# Fitting a minibinder to a bacterial GCN5 family acetyltransferase

The site on this bacterial GCN5 family acetyltransferase posed a mixed chemical problem: a strand with backbone groups available for hydrogen bonding lay among aromatic and aliphatic side chains, with charged and polar residues nearby. A 94-residue minibinder had to accommodate them all.

Target sequence: MEAFSPASADHSVSAVSRYPNAVVPAKVGTYSGPAKSGAGYFYDEVLEYRVWLHPEKGAKPLAGDKDYFAAFAQYESALKFSETTPGAEPPLALVRQIESINEPSPGVYEWTKEERITEWQVEWLLDSHREPDSISKFLSKHGSPGK

Starting binder: MSKEEVARRIREAERRIFKEKAEEVRVRVNGKEYTFDKEEHIMIALAQVGGDYDYLLLLYEEDGEPRVLPIELKELEYLEVTFEDDVERIDLDV

A model of the two together, with the target as the first chain:
Amino acid sequence: MEAFSPASADHSVSAVSRYPNAVVPAKVGTYSGPAKSGAGYFYDEVLEYRVWLHPEKGAKPLAGDKDYFAAFAQYESALKFSETTPGAEPPLALVRQIESINEPSPGVYEWTKEERITEWQVEWLLDSHREPDSISKFLSKHGSPGK
Amino acid sequence: MSKEEVARRIREAERRIFKEKAEEVRVRVNGKEYTFDKEEHIMIALAQVGGDYDYLLLLYEEDGEPRVLPIELKELEYLEVTFEDDVERIDLDV
């Protein structure tokens, strides 16, 4: 049984520019390891792609059993590394958010104008780049700012 | 050489290896030299443990199996990548 979808490998559109490259390639690998979580709904810049590696899942230990990550400027490099390296997770994106939306409780939205750096699932990058009116349109559509 | 410049140059080498195929990758660590040819399908990456990136990882195939050679950056003497048309060499201060 060899039937499979003609998967992504031959789909040239998704292989070339599915996700943005790191905005400053020279800084890849220099960002702090701990990062905030939470979507915030919009991002401003991709800083790097991260592939976390876990010794308990077969990754080569570097400092005992501590988890570690490899950093990449391009999604495609991170993806290939994750698919071929024992103990690796799928890539995450480290993003810079200049302004974002918090949701402190369901249906309550807050416009945050404090810069932060967060780790995102890569799929969240699709259609999430912040434009000048992205947050105001979101708040108009989804109700009160909650502040 | 600053950490940012080291990262930049290793990142450029990684991108070229990903796109162009390396004919050979050579590294020297504590006086010992490692050589990988294109049949070993070498990839490189920078890895961070505990807050600063500390390692160059060399991913390669040996008899069809993935292998990883981790190299502390402070112990790396040089990284040299041979392509069809040129050689890229990164000599480190440490």

All structures and binding outcomes here were computed, and none was measured experimentally. Each step mutated the best binder so far, called the incumbent, which was replaced only when a variant improved on it.

## Arginine 8 to glutamate

Binder Arg8, in the first helix, rested against target Ala26. Mutating it to glutamate left predicted affinity about unchanged. Glu8 kept the contact, suggesting that charge mattered little here.

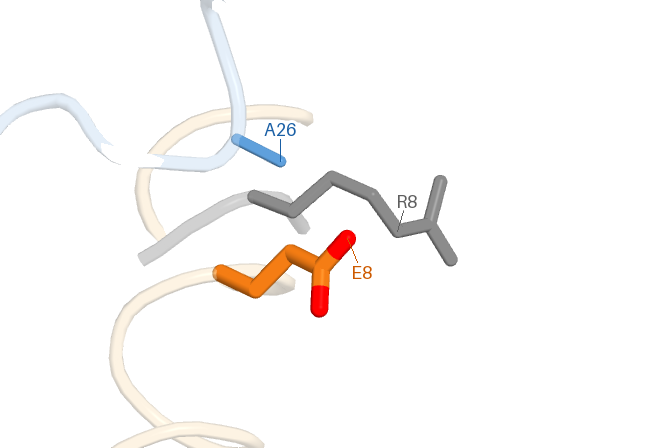
Arginine 8 (gray) to glutamate (orange), beside target Ala26 (blue). Each close-up shows one of several predicted models, with close polar atoms joined by dashes; the description keeps to bonds found in a majority of the models.

## Leucine 57 to aspartate

Binder Leu57, in the fourth strand, grazed target Leu62, Tyr68 and Phe81. With aspartate there, modeled association deteriorated sharply. The variant could not be placed reliably on the target, perhaps because a carboxylate was costly to bury among these hydrophobic side chains.

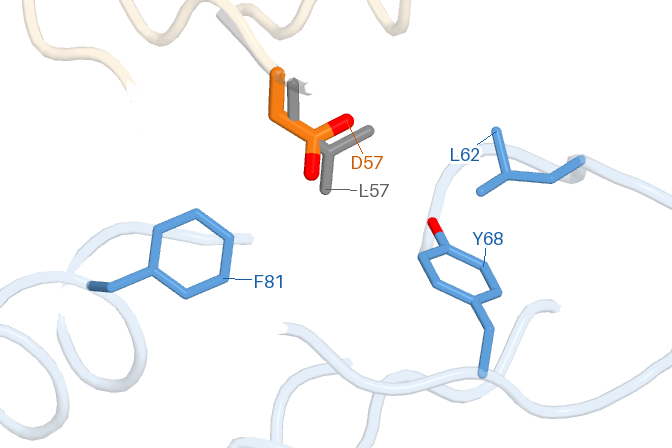
Leucine 57 to aspartate, overlaid on the earlier design's pose, with target Leu62, Tyr68 and Phe81.

## Arginine 15 to methionine

Binder Arg15, in the first helix, lay against target Gln74. The methionine variant was predicted to associate more readily and became the incumbent. Met15 only brushed target Ala73, and binder Val68 lost its backbone hydrogen bond to target Lys60, so the contacts did not explain the gain.

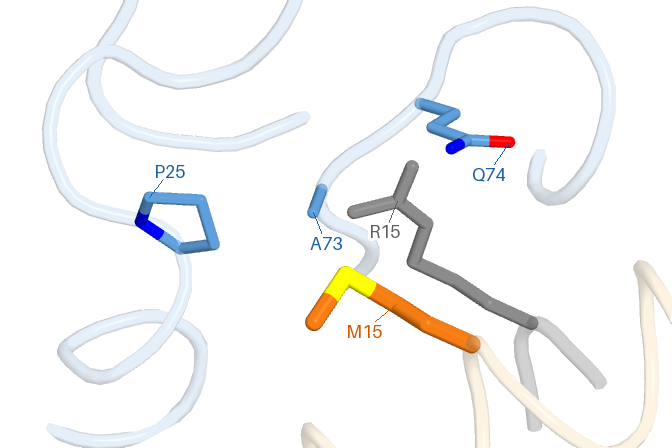
Arginine 15 to methionine, near target Pro25, Ala73 and Gln74.

## Histidine 41 to valine and leucine 59 to valine

Binder His41, in a loop, had no steady target contact, while Leu59, in the fourth strand, met target Phe81 and Thr84. Changing both to valine helped predicted binding, and both mutations were carried forward.

Val41 stayed out of contact and Val59 kept only Phe81. Binder Leu57 now also pressed against Phe81, and binder Tyr53 reached target Thr30. A smaller residue 59 may have let its neighbors settle closer, but neither mutation was tested alone.

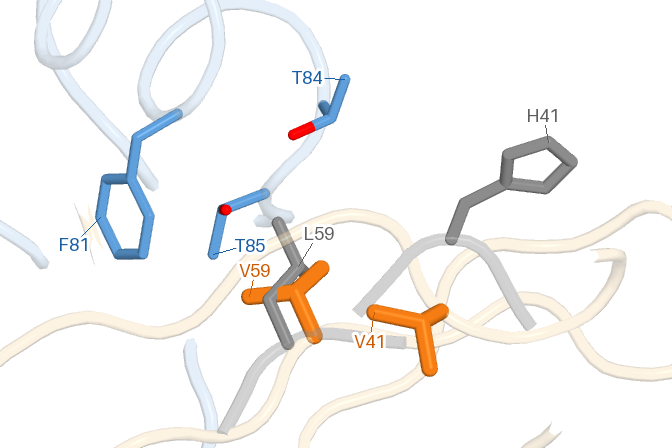
Leucine 59 to valine and histidine 41 to valine, with target Phe81, Thr84 and Thr85.

## Methionine 15 to glutamate

Binder Met15 lightly touched target Ala73 and Gln74. Glutamate kept computed affinity about the same, so methionine stayed. Glu15 formed a hydrogen bond to Gln74, which may only have repaid the cost of displacing water.

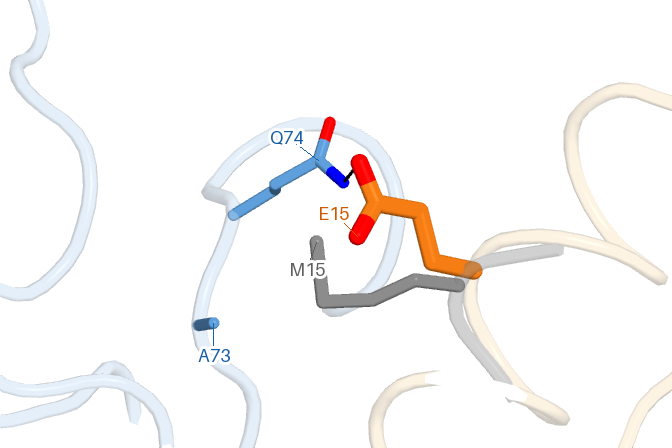
Methionine 15 to glutamate, beside target Ala73 and Gln74.

## Arginine 11 to glutamine

Binder Arg11, in the first helix, contacted target Pro25 and Val28 and hydrogen-bonded to the Pro25 backbone. With glutamine, predicted association improved, giving a new incumbent.

Gln11 kept Val28 and bonded instead to the backbone of target Ala71, while binder Tyr53 lost target Gly29 and Thr30. A shorter, uncharged side chain may have suited this largely nonpolar patch better.

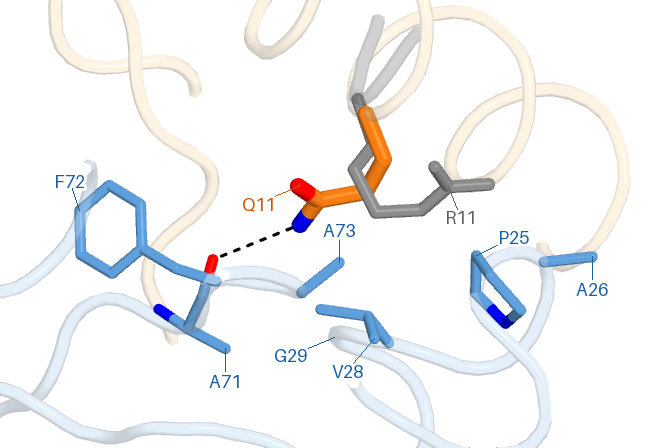
Arginine 11 to glutamine, with target residues including Pro25, Val28 and Ala71.

## Glutamine 11 to methionine

This step put methionine in place of binder Gln11, which linked target Val28 and the Ala71 backbone. The variant was expected to associate about as readily as the incumbent. Met11 lacked the hydrogen bond but lay against target Val28, Phe72 and Ala73, so nonpolar contact plausibly compensated.

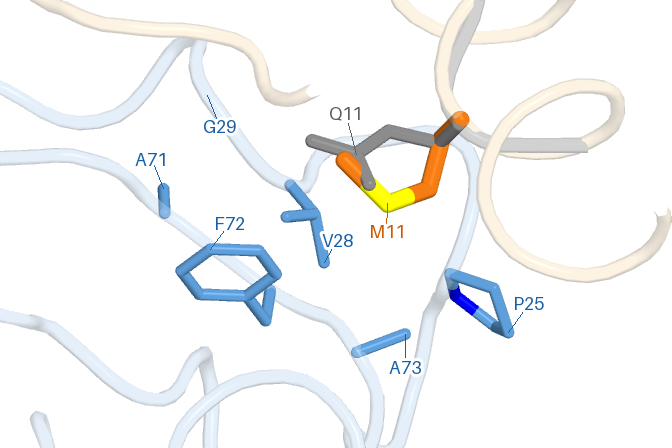
Glutamine 11 to methionine, with target residues including Val28, Ala71, Phe72 and Ala73.

## Isoleucine 44 to valine

Binder Ile44, in the third strand, scarcely reached target Phe72. Shortening it to valine seemed not to matter for modeled binding. The faint contact persisted, suggesting that the lost methyl group had contributed little.

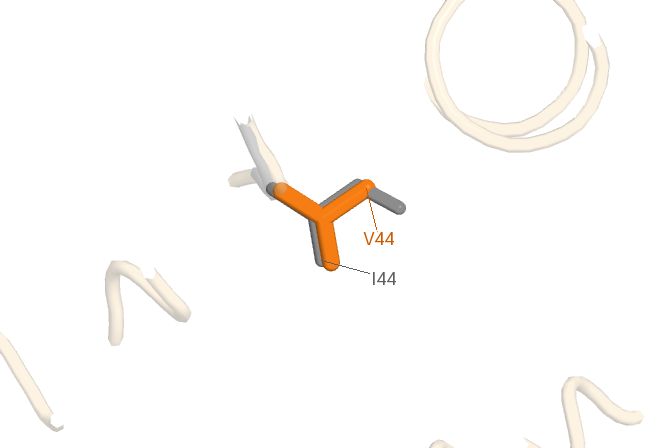
Isoleucine 44 to valine, with no target residue close enough to draw.

## Leucine 57 to phenylalanine

Binder Leu57 now sat against target Leu62 and Phe81. Phenylalanine left predicted affinity essentially where it was. The ring kept both partners and added target Tyr68, while contacts elsewhere were both gained and lost. This patch apparently accepted a larger hydrophobic group without rewarding it.

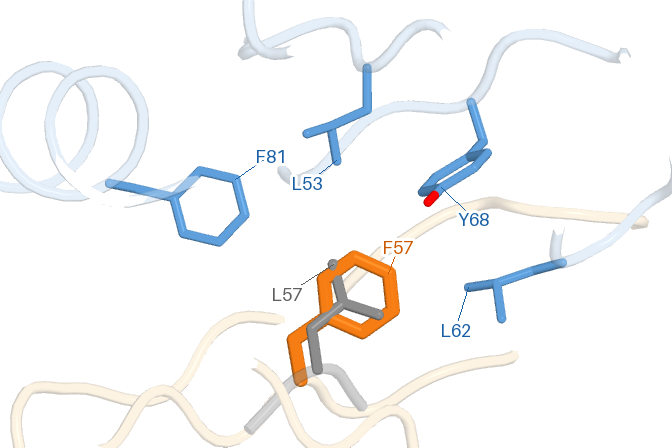
Leucine 57 to phenylalanine, among target Leu53, Leu62, Tyr68 and Phe81.

## Methionine 15 to arginine and valine 68 to leucine

Binder Met15 rested on target Gln74, and binder Val68, in the fifth strand, skimmed target Lys60 and Thr85. With arginine and leucine in their respective places, computed association seemed to hold, and the incumbent remained.

Arg15 made only glancing contacts, while Leu68 formed a backbone hydrogen bond to Lys60. Binder Met43 gained target Phe72, and binder Leu57 lost target Leu62. Since arginine had earlier fared worse than methionine, the mutations may have offset each other.

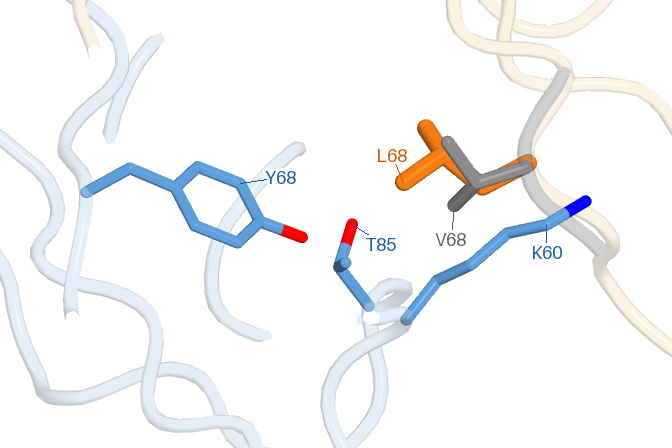
Valine 68 to leucine, near target Lys60, Tyr68 and Thr85.

## Phenylalanine 18 to alanine and valine 68 to leucine

Binder Phe18, in the first helix, covered Glu76, Ser77 and Lys80 on a target helix, while binder Val68 grazed target Lys60 and Thr85. The variant with Ala18 and Leu68 was predicted to associate about as readily as the incumbent.

Ala18 only brushed Ser77, and Leu68 again bonded to Lys60 through its backbone. Either the ring was dispensable or the second mutation masked its loss.

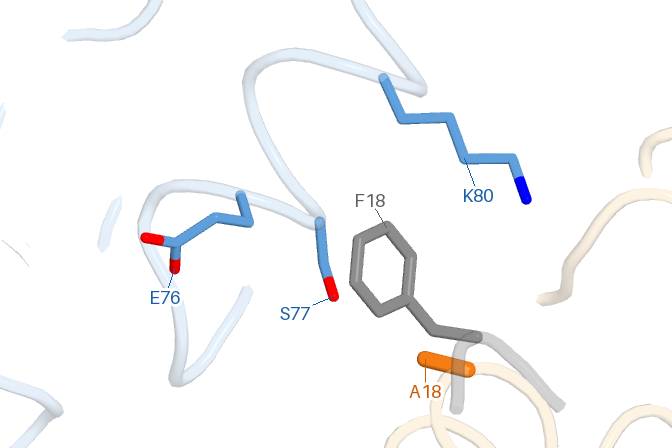
Phenylalanine 18 to alanine, facing target Glu76, Ser77 and Lys80.

## Glutamate 4 to aspartate

Binder Glu4, in the first helix, had marginal contact with target Ala26 and Thr30. Aspartate made no evident difference to predicted binding. Asp4 retained only a light touch on Thr30, consistent with a peripheral position.

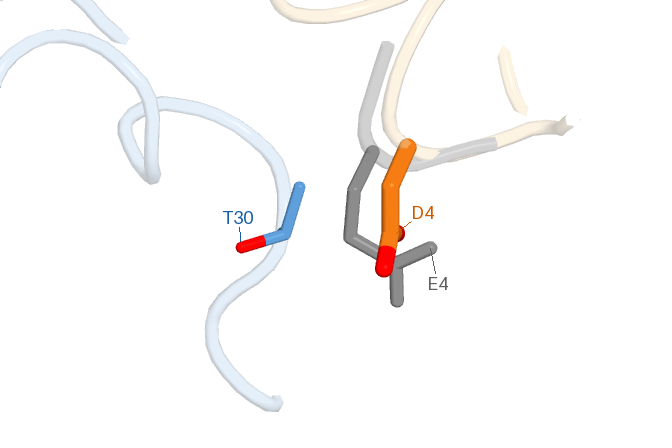
Glutamate 4 to aspartate, near target Thr30.

## Alanine 7 to tryptophan

Binder Ala7, in the same helix, just reached target Val28 and Thr30. Tryptophan kept modeled affinity roughly level. Its ring lay on target Gly29 and Thr30, but binder Leu57 lost target Leu62, possibly canceling any benefit.

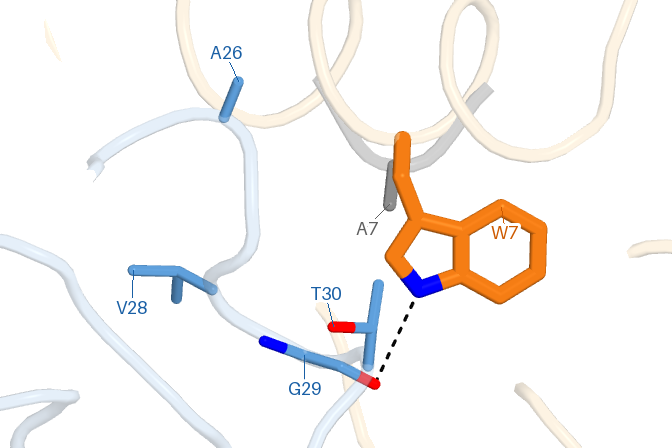
Alanine 7 to tryptophan, beside target Ala26, Val28, Gly29 and Thr30.

## Leucine 46 to phenylalanine and proline 70 to lysine

Binder Leu46, in the third strand, shared a backbone hydrogen bond with target Ala71. Binder Pro70, in the fifth, leaned on target Lys60 and Leu62. With Phe46 and Lys70 together, predicted association deteriorated greatly.

Those contacts survived and Phe46 added target Gly29, although binder Met15 lost target Gln74 and binder Pro66 lost target Thr84. Crowding by the ring or repulsion between the lysines could have contributed, but the contacts gave no clear explanation, and neither mutation was isolated.

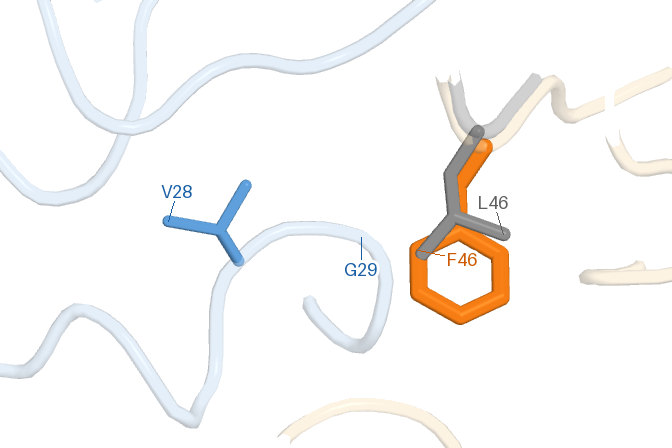
Leucine 46 to phenylalanine, near target Val28 and Gly29.

## Arginine 8 to tyrosine and phenylalanine 18 to leucine

Binder Arg8 touched target Ala26, and binder Phe18 spanned target Glu76, Ser77 and Lys80. The variant with Tyr8 and Leu18 was computed to associate about as readily as the incumbent. Tyr8 added target Pro25 while Leu18 gave up Glu76, suggesting either tolerant positions or a balanced exchange.

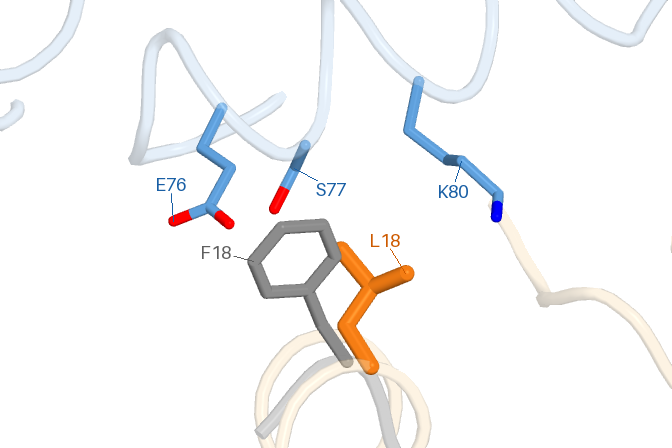
Phenylalanine 18 to leucine, facing target Glu76, Ser77 and Lys80.

## Valine 68 to methionine

Binder Val68 still skimmed target Lys60 and Thr85. Methionine seemed neutral for predicted binding and was not kept. Met68 reached target Phe81 and made a backbone hydrogen bond to Lys60. As in both Leu68 variants, binder Met43 gained target Phe72 and binder Leu57 lost target Leu62, so added bulk may simply have redistributed the packing.

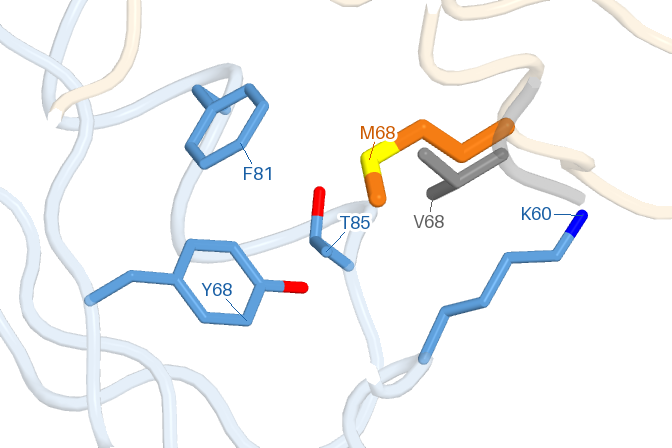
Valine 68 to methionine, among target Lys60, Tyr68, Phe81 and Thr85.

## The resulting design

The best design carried four mutations: arginine 11 to glutamine, arginine 15 to methionine, histidine 41 to valine and leucine 59 to valine. It was predicted to bind far better than the starting binder, with a confidently modeled interface.

Final binder: MSKEEVARRIQEAEMRIFKEKAEEVRVRVNGKEYTFDKEEVIMIALAQVGGDYDYLLLVYEEDGEPRVLPIELKELEYLEVTFEDDVERIDLDV

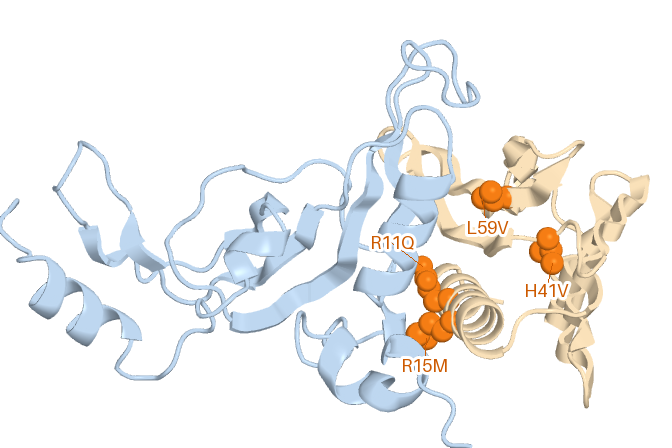
The whole final complex, with the target pale blue, the binder pale orange and the mutated side chains as orange spheres.

## What this target wanted from a binder

The modeled interface rested on strand pairing, with the backbones of binder Leu46 and Gln48 bonded to target Ala71 and Phe69. Binder Met43, Ala45, Leu57 and Val59 gathered around target Phe81, while binder Val49, Tyr55, Leu57 and Pro70 covered target Leu62. Several of these positions were never varied, so their importance was inferred from structure alone.

The predictions favored a hydrophobic residue at binder position 57, uncharged glutamine or methionine at 11, methionine or glutamate at 15, and valines at 41 and 59 as a pair. They disfavored arginine at 11, and at 15 when compared alone, and they weighed heavily against aspartate at 57 and the combination of Phe46 with Lys70. Larger side chains at 7, 57 and 68 made new contacts without improving predicted binding.